User: Which surface of archaeal ribosomal protein eL33 does this nanobody cover?

Target: MKGAVISIRRGLKRQYPNQAILVIKGVNSFNEACRLIGRKVILTLNSNKRIIGKIIRAHGKKGKVIARFRKPLPGQVIGTKVEIL

Starting nanobody: QVQLVESGGGLVQAGGSLRLSCAASGRNTDNFAFGWFRQAPGKEREIVGAINSEGDQIYYADSVRGRVTISRDYAQNTVYLQMNSLKPEDTAVYYCAAWDDSNDDDDYYYDLDVYWGQGTQVTVSS

Structure prediction before any mutation:
């Protein structure tokens, strides 16, 4: 499955740079998003480095998800493609 | 800010039924989605099912489809998991989880956390 990073989490006092909101191609509902919870996510940076994460919850009504990554994401991660395994 | 307490676990024979409850407190959770998860010994935690904040979309994992029902009581701030036709492979610690389902904004600052209960043991004997 293919998707992209559309936002990163921010706190009131600091960013939480290891969580991101993803859009997933072909996933358009809460039910479809929930099917993805627990799946691994691979984010590939422009440097070809890979960051591994996991989908932890649905986000909103239109099939978006939140993933938690093993490492902080770079500040310019928005628009970066991801693969859901 | 949100506390979740599961109850209703126990020992049951195969083919039996159990109803688990997840009571939420600390704040109003009408706008929260709730999920049921389980973790068997030596396995990763997996989703069992989930219900959105409005109660009109309910997900069931394939491993339990047709054997479980999720419902919620907004007045009691409680979500239920009715489990029927239980099998020994359903033996696990069952967890309730909750998260804010009201915000579809991609650019807004909000709480992305998932709140978890402490779990309730379900043991299905053959």
């Amino acid at each position: 499955m293919k998707g992209a990073v559309i936002s990163i989490r921010r706190g009131l006092k600091r960013q939480y740079p290891n969580q991101a909101i993803l859009v997933i191609k072909g996933v358009n509902s809460f039910n479809e998003a929930c099917r993805l919870i627990g799946r691994k996510v691979i984010l590939t940076l422009n440097s070809n480095k890979r960051i591994i994460g996991k989908i932890i919850r649905a986000h909103g009504k239109k099939g978006k998800v939140i993933a938690r990554f093993r490492k902080p994401l770079p500040g310019q991660v928005i628009g970066t493609k991801v693969e859901i395994l | 800010q949100v506390q979740l307490v599961e109850s209703g676990g126990g020992l049951v024979q195969a083919g039996g039924s159990l109803r688990l409850s997840c009571a939420a407190s600390g704040r109003n959770t009408d706008n929260f989605a709730f999920g049921w998860f389980r973790q068997a010994p030596g396995k990763e935690r997996e989703i069992v099912g989930a219900i959105n904040s409005e109660g009109d979309q309910i997900y069931y994992a394939d491993s339990v489809r047709g054997r479980v029902t999720i419902s919620r009581d907004y007045a009691q701030n409680t979500v239920y998991l009715q489990m029927n036709s239980l099998k020994p492979e359903d033996t696990a610690v069952y967890y309730c989880a909750a998260w804010d389902d009201s915000n579809d904004d991609d650019d807004y600052y909000y709480d992305l956390d998932v709140y978890w209960g402490q779990g309730t043991q379900v043991t299905v004997s053959s």

Expert: It covers a helical patch around F30 and neighbouring strands and loops rich in basic residues, including R9, R57 and K61. Numbering is sequential along each chain, not an antibody scheme. Substituted residues are the binder's, and their partners are the target's. Every structure and outcome here is predicted, not measured.

User: E54 pairs with K61, W99 contacts F30, R57 and A58, D104 touches G60, and Y109 covers R10 to L12. Do E54Y, W99F, D104R and Y109R strengthen binding?

Expert: No, predicted binding weakens greatly, and no reliable pose emerges. Losing two acids and adding two arginines probably suits this basic surface poorly.

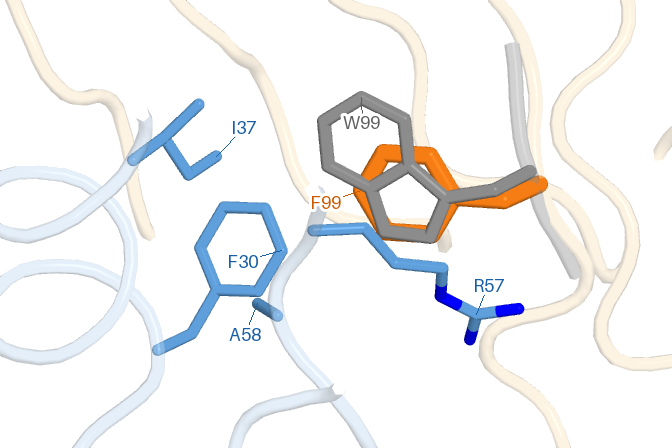
W99F near target F30, R57 and A58, with the old side chain gray, the new orange and target residues blue. Throughout, dashed lines are the polar contacts of just the one model drawn; the text goes by what most predictions agree on, which may be fewer bonds.

User: In CDR3, L112 rests on R9 and I66, and Y109 on R10 to L12. Is the Y109D, L112F variant predicted to bind better?

Expert: Yes, and it becomes the baseline. F112 also reaches I21, while D109 only grazes L12. Fuller hydrophobic packing and added negative charge may both help.

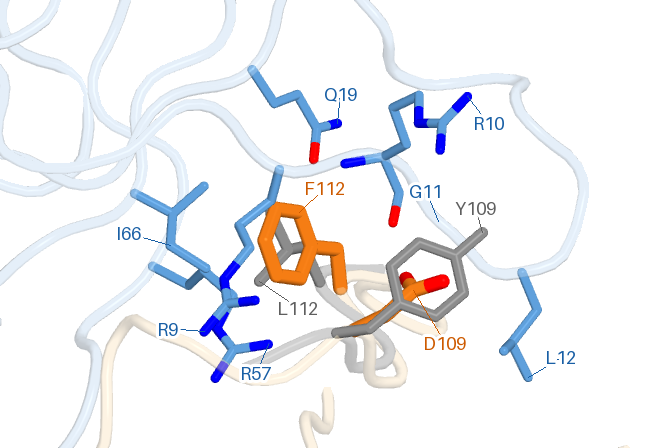
L112F and Y109D near target R9, L12 and I66.

User: E54 pairs with K61, Y110 hydrogen-bonds to H59, and D107 and Y108 lack stable partners. Do E54D, D107Y, Y108S and Y110E make a poorer binder?

Expert: Yes, a poorer one is predicted. D54 keeps its salt bridge and Y107 gains contacts around S7, but E110 loses H59, which may outweigh that gain.

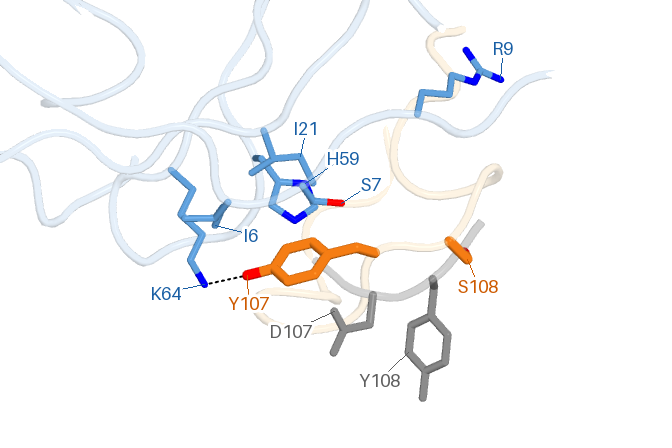
D107Y and Y108S near target S7, I21 and K64.

User: In CDR2, N52 touches F30, and Y59 lies on N31, C34 and R35. Do N52D and Y59K strengthen binding?

Expert: No, predicted binding falls sharply, with no dependable pose. Lysine may be repelled by R35, and aspartate may sit badly against F30.

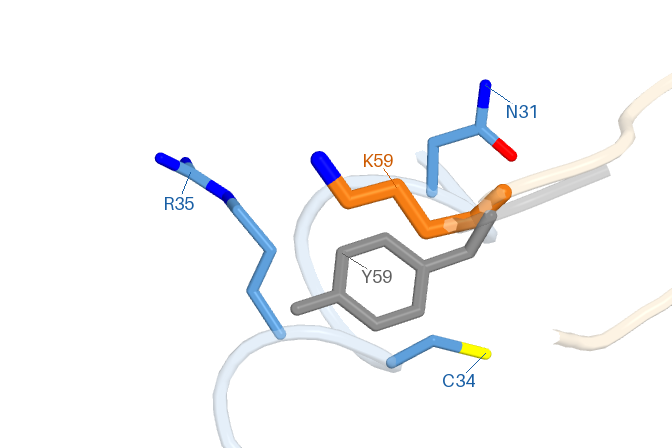
Y59K near target N31, C34 and R35.

User: D101 skims F30 and G60, and Y110 bonds to H59. Is the D101P, Y110W variant predicted to bind better?

Expert: No, far worse, without a credible pose. Proline might distort CDR3, or tryptophan might crowd H59.

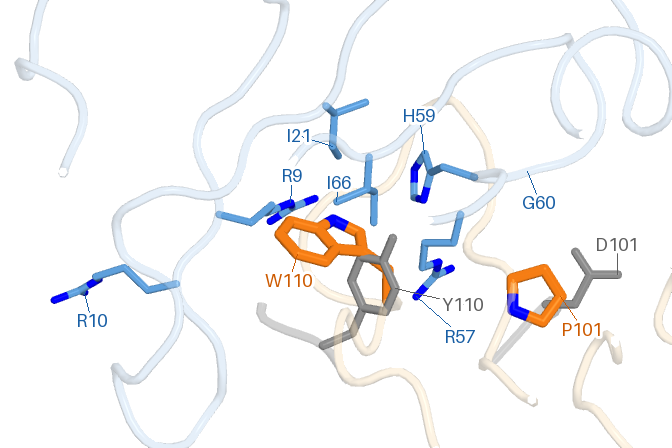
Y110W and D101P, laid onto the earlier pose, near target H59 and G60.

User: The backbones of I58 and D105 bond to N31 and H59, respectively. Do I58R and D105E make a poorer binder?

Expert: Yes, much poorer in the prediction. R58 keeps its bond and E105 pairs with K62, but binder D104 loses G60 and K61. That loss or the added positive charge may be responsible.

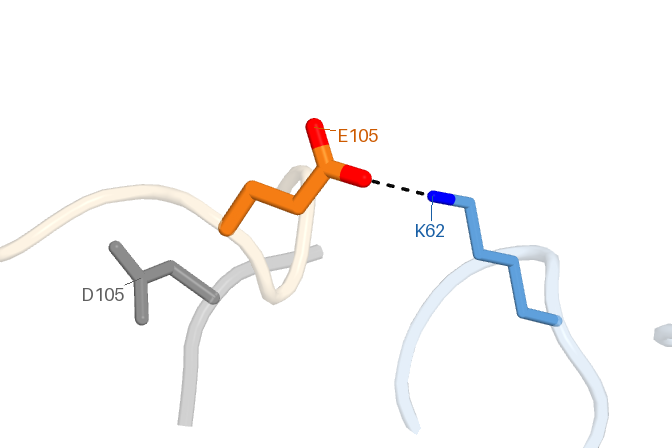
D105E near target K62.

User: D101 skims F30 and G60. At target R57, D111 makes a backbone bond, D113 brushes past and V114 packs. Do D101Q, D111S, D113E and V114T strengthen binding?

Expert: Yes, stronger binding is predicted, and all four enter the baseline. Q101 packs against F30, G60 and K61, S111 keeps the backbone bond, E113 pairs with R9, and T114 hydrogen-bonds to R57. Longer reach and extra polar bonds probably help, though no substitution can take the credit alone.

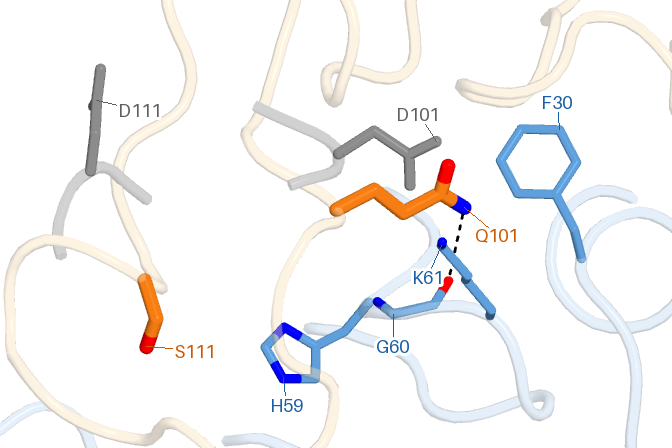
D101Q and D111S near target F30, G60 and K61.

User: I51 grazes F30, N52 packs against it, D107 bonds to S7, and D109 now pairs with R9. Is the I51V, N52L, D107H, D109W variant predicted to bind better?

Expert: No, worse. V51 changes little and L52 adds K61, but H107 loses the hydrogen bond and W109 the salt bridge. Bulk seems a poor exchange for these acids.

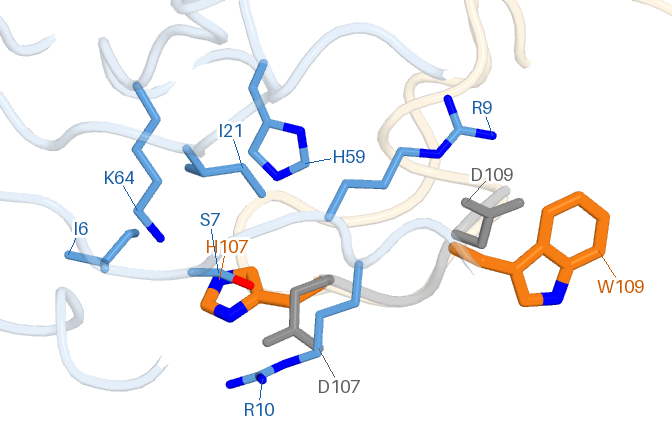
D107H and D109W near target S7, R9 and I21.

User: N103 brushes H59, and D109 pairs with R9. Do N103G and D109N make a poorer binder?

Expert: No, an equivalent one is predicted, so the baseline stays. G103 has no stable partner, and N109 bonds to H59 through its backbone. The salt bridge appears dispensable here.

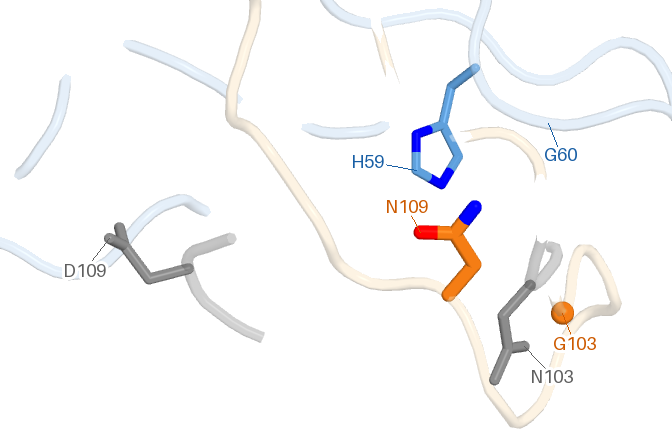
D109N and N103G near target H59 and G60, with the old binder laid onto the new pose.

User: A50 touches F30, W99 contacts R57 and A58, D104 grips the H59 to K64 loop, and D109 pairs with R9. Do A50F, W99Y, D104L and D109E strengthen binding?

Expert: No, predicted binding drops steeply, leaving no trustworthy pose. Phenylalanine may crowd F30, and leucine may suit the lysine-rich loop poorly.

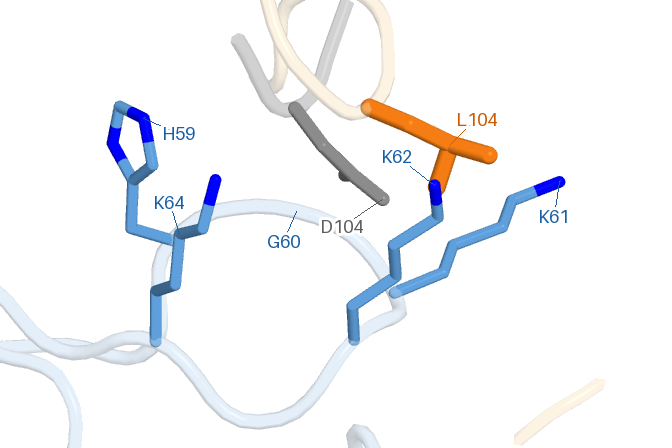
D104L near target H59, K61 and K64.

User: N52 touches F30, D104 holds that loop, F112 nestles among I8, I21 and I66, and T114 bonds to R57. Is the N52H, D104R, F112G, T114S variant predicted to bind better?

Expert: No, far worse, and the pose shifts. H52 adds K61 and S114 keeps its bond, but R104 disengages and G112 makes only backbone bonds. Charge repulsion and lost packing are likely causes.

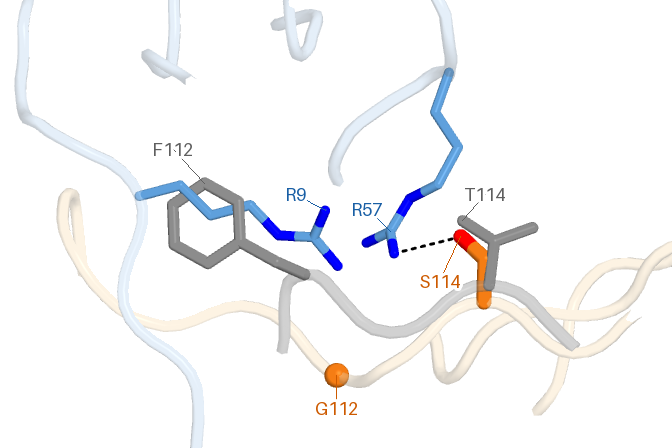
F112G and T114S near target R9 and R57, with the old binder laid onto the new pose.

User: D104 holds the loop, D105 pairs with K64, D106 grazes I21 and H59, and F112 sits among the isoleucines. Do D104N, D105S, D106T and F112D make a poorer binder?

Expert: Yes, it is predicted to be poorer. The first three make only glancing contacts, and D112 has just a backbone bond to R9. The acid is probably misplaced on that hydrophobic patch.

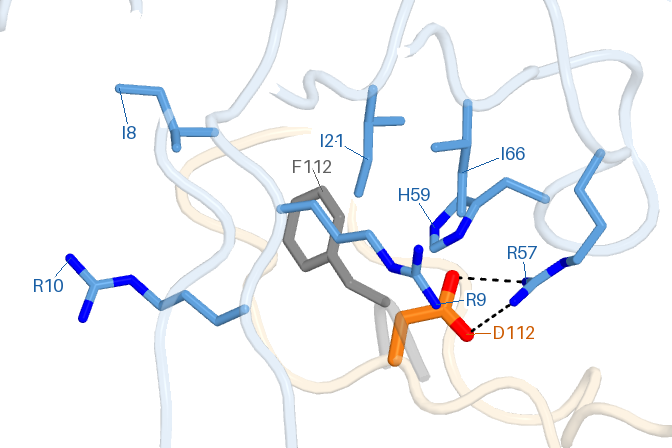
F112D near target I8, I21 and I66.

User: Binder Q57 contacts F30 and N31, Q101 spans F30, G60 and K61, and D109 and E113 pair with R9. Do Q57E, Q101D, D109E and E113Q strengthen binding?

Expert: No, predicted binding matches the baseline, which stays. E57 and E109 preserve their contacts, D101 keeps only K61, and Q113 loses its salt bridge. One acid beside R9 may suffice.

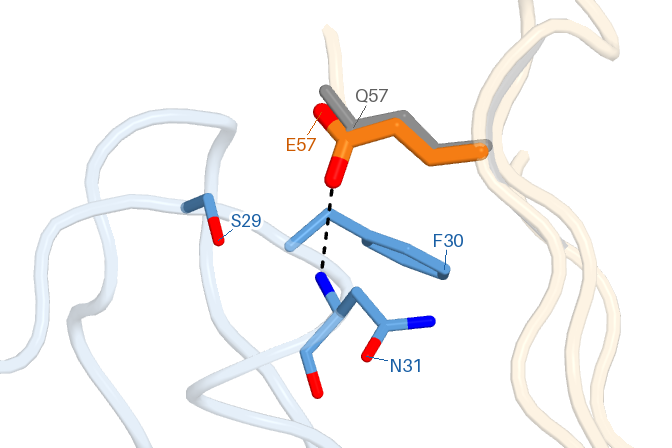
Q57E near target F30 and N31.

User: Y59 lies on C34 and R35, and E113 pairs with R9. Is the Y59F, E113N variant predicted to bind better?

Expert: No, comparable, so neither is kept. F59 packs the same way and N113 hydrogen-bonds to R9, suggesting that neither the hydroxyl nor this charge is essential.

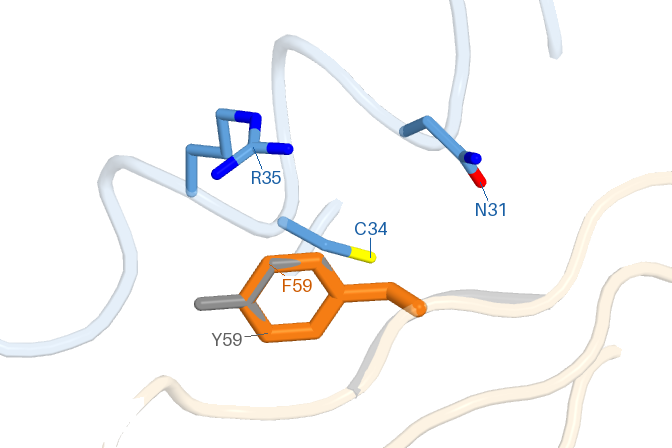
Y59F near target C34 and R35.

User: Y59 covers C34 and R35, and the S111 backbone bonds to R57. Do Y59K and S111D make a poorer binder?

Expert: Yes, far poorer by prediction, with no reliable pose. Earlier baselines tolerate D111, and both Y59K designs lose their pose, so lysine is the likelier cause.

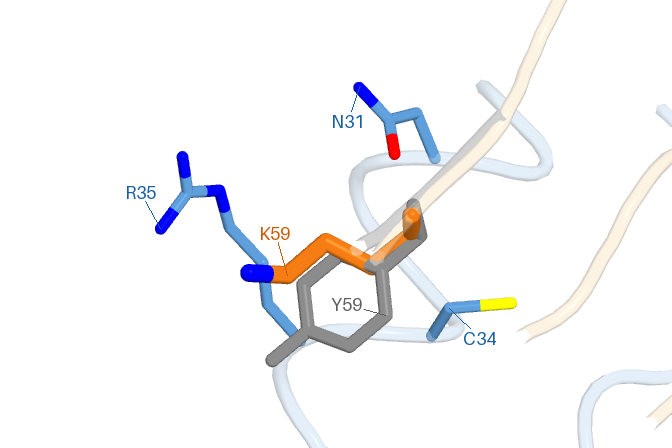
Y59K near target N31, C34 and R35.

User: E54 pairs with K61, Q57 contacts F30 and N31, D107 bonds to S7, and E113 pairs with R9. Do E54Y, Q57I, D107K and E113R strengthen binding?

Expert: No, predicted binding is much weaker and the pose is uncertain. Removing three acids while adding two bases probably causes repulsion.

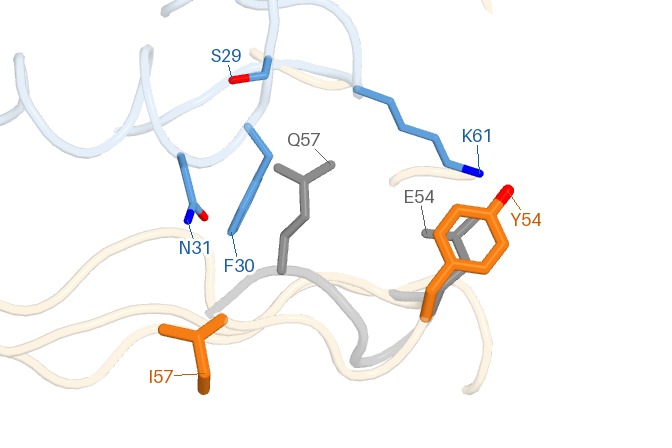
Q57I and E54Y, laid onto the earlier pose, near target F30, N31 and K61.

User: Q57 packs against F30 and bonds to the N31 backbone, while D106 skims I21 and H59. Is the Q57F, D106K variant predicted to bind better?

Expert: No, far worse. F57 loses the bond and only grazes both partners, and K106 finds no stable contact. The lost bond and reversed charge may both count.

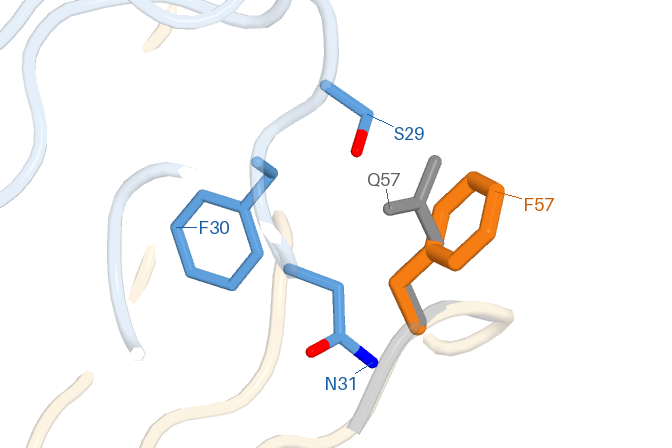
Q57F near target F30 and N31.

User: I58 bonds to N31 through its backbone, W99 contacts R57 and A58, Q101 spans F30, G60 and K61, and N103 brushes H59. Do I58N, W99E, Q101W and N103T make a poorer binder?

Expert: Yes, a much poorer one is predicted, with no convincing pose. Every design replacing W99 loses its pose, hinting that the indole matters, though it never changes alone.

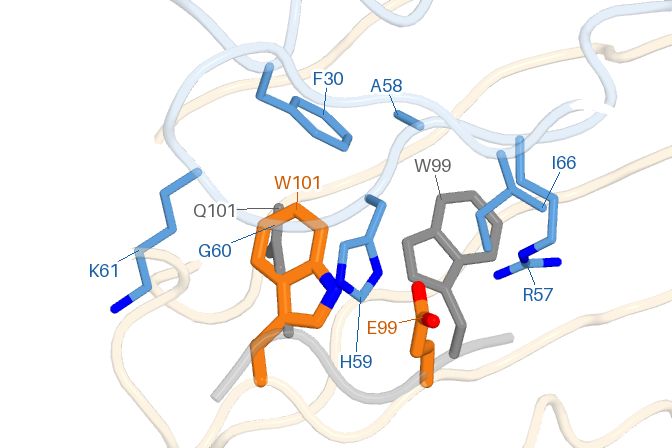
Q101W and W99E near target F30, R57 and A58.

User: Which design is best overall?

Expert: The one carrying D101Q, Y109D, D111S, L112F, D113E and V114T. It is predicted to bind far better than the start, with a confidently modelled interface.

Final nanobody: QVQLVESGGGLVQAGGSLRLSCAASGRNTDNFAFGWFRQAPGKEREIVGAINSEGDQIYYADSVRGRVTISRDYAQNTVYLQMNSLKPEDTAVYYCAAWDQSNDDDDYDYSFETYWGQGTQVTVSS

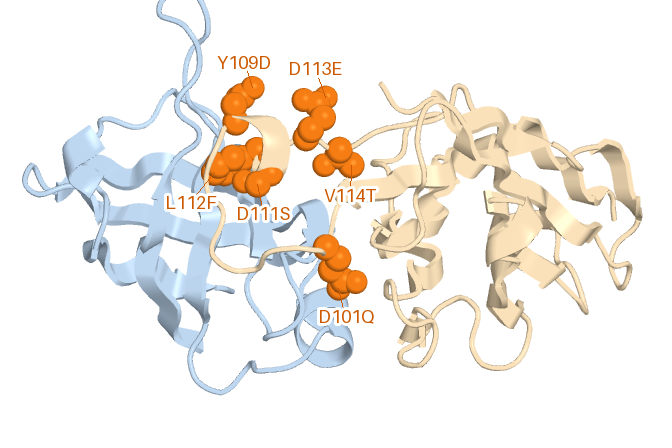
The final complex, target pale blue and binder pale orange, with side chains that differ from the start as orange spheres.

User: What does this target want from a binder?

Expert: The predictions favor hydrophobic anchors surrounded by acidic and polar groups, although grouped substitutions leave individual roles inferred. The anchors are binder F112 against target I8, I21 and I66, W99 against R57, and an aromatic ring at 59 over C34 and R35.

Around them, the predictions favor acids at binder 54, 104 and 105 facing the target's lysine-rich loop, an acid at 109 or 113 for R9, and hydrogen-bonding side chains at 57, 107 and 114. They disfavor losing the anchors or adding positive charge: every design that introduces lysine or arginine is predicted to bind far worse.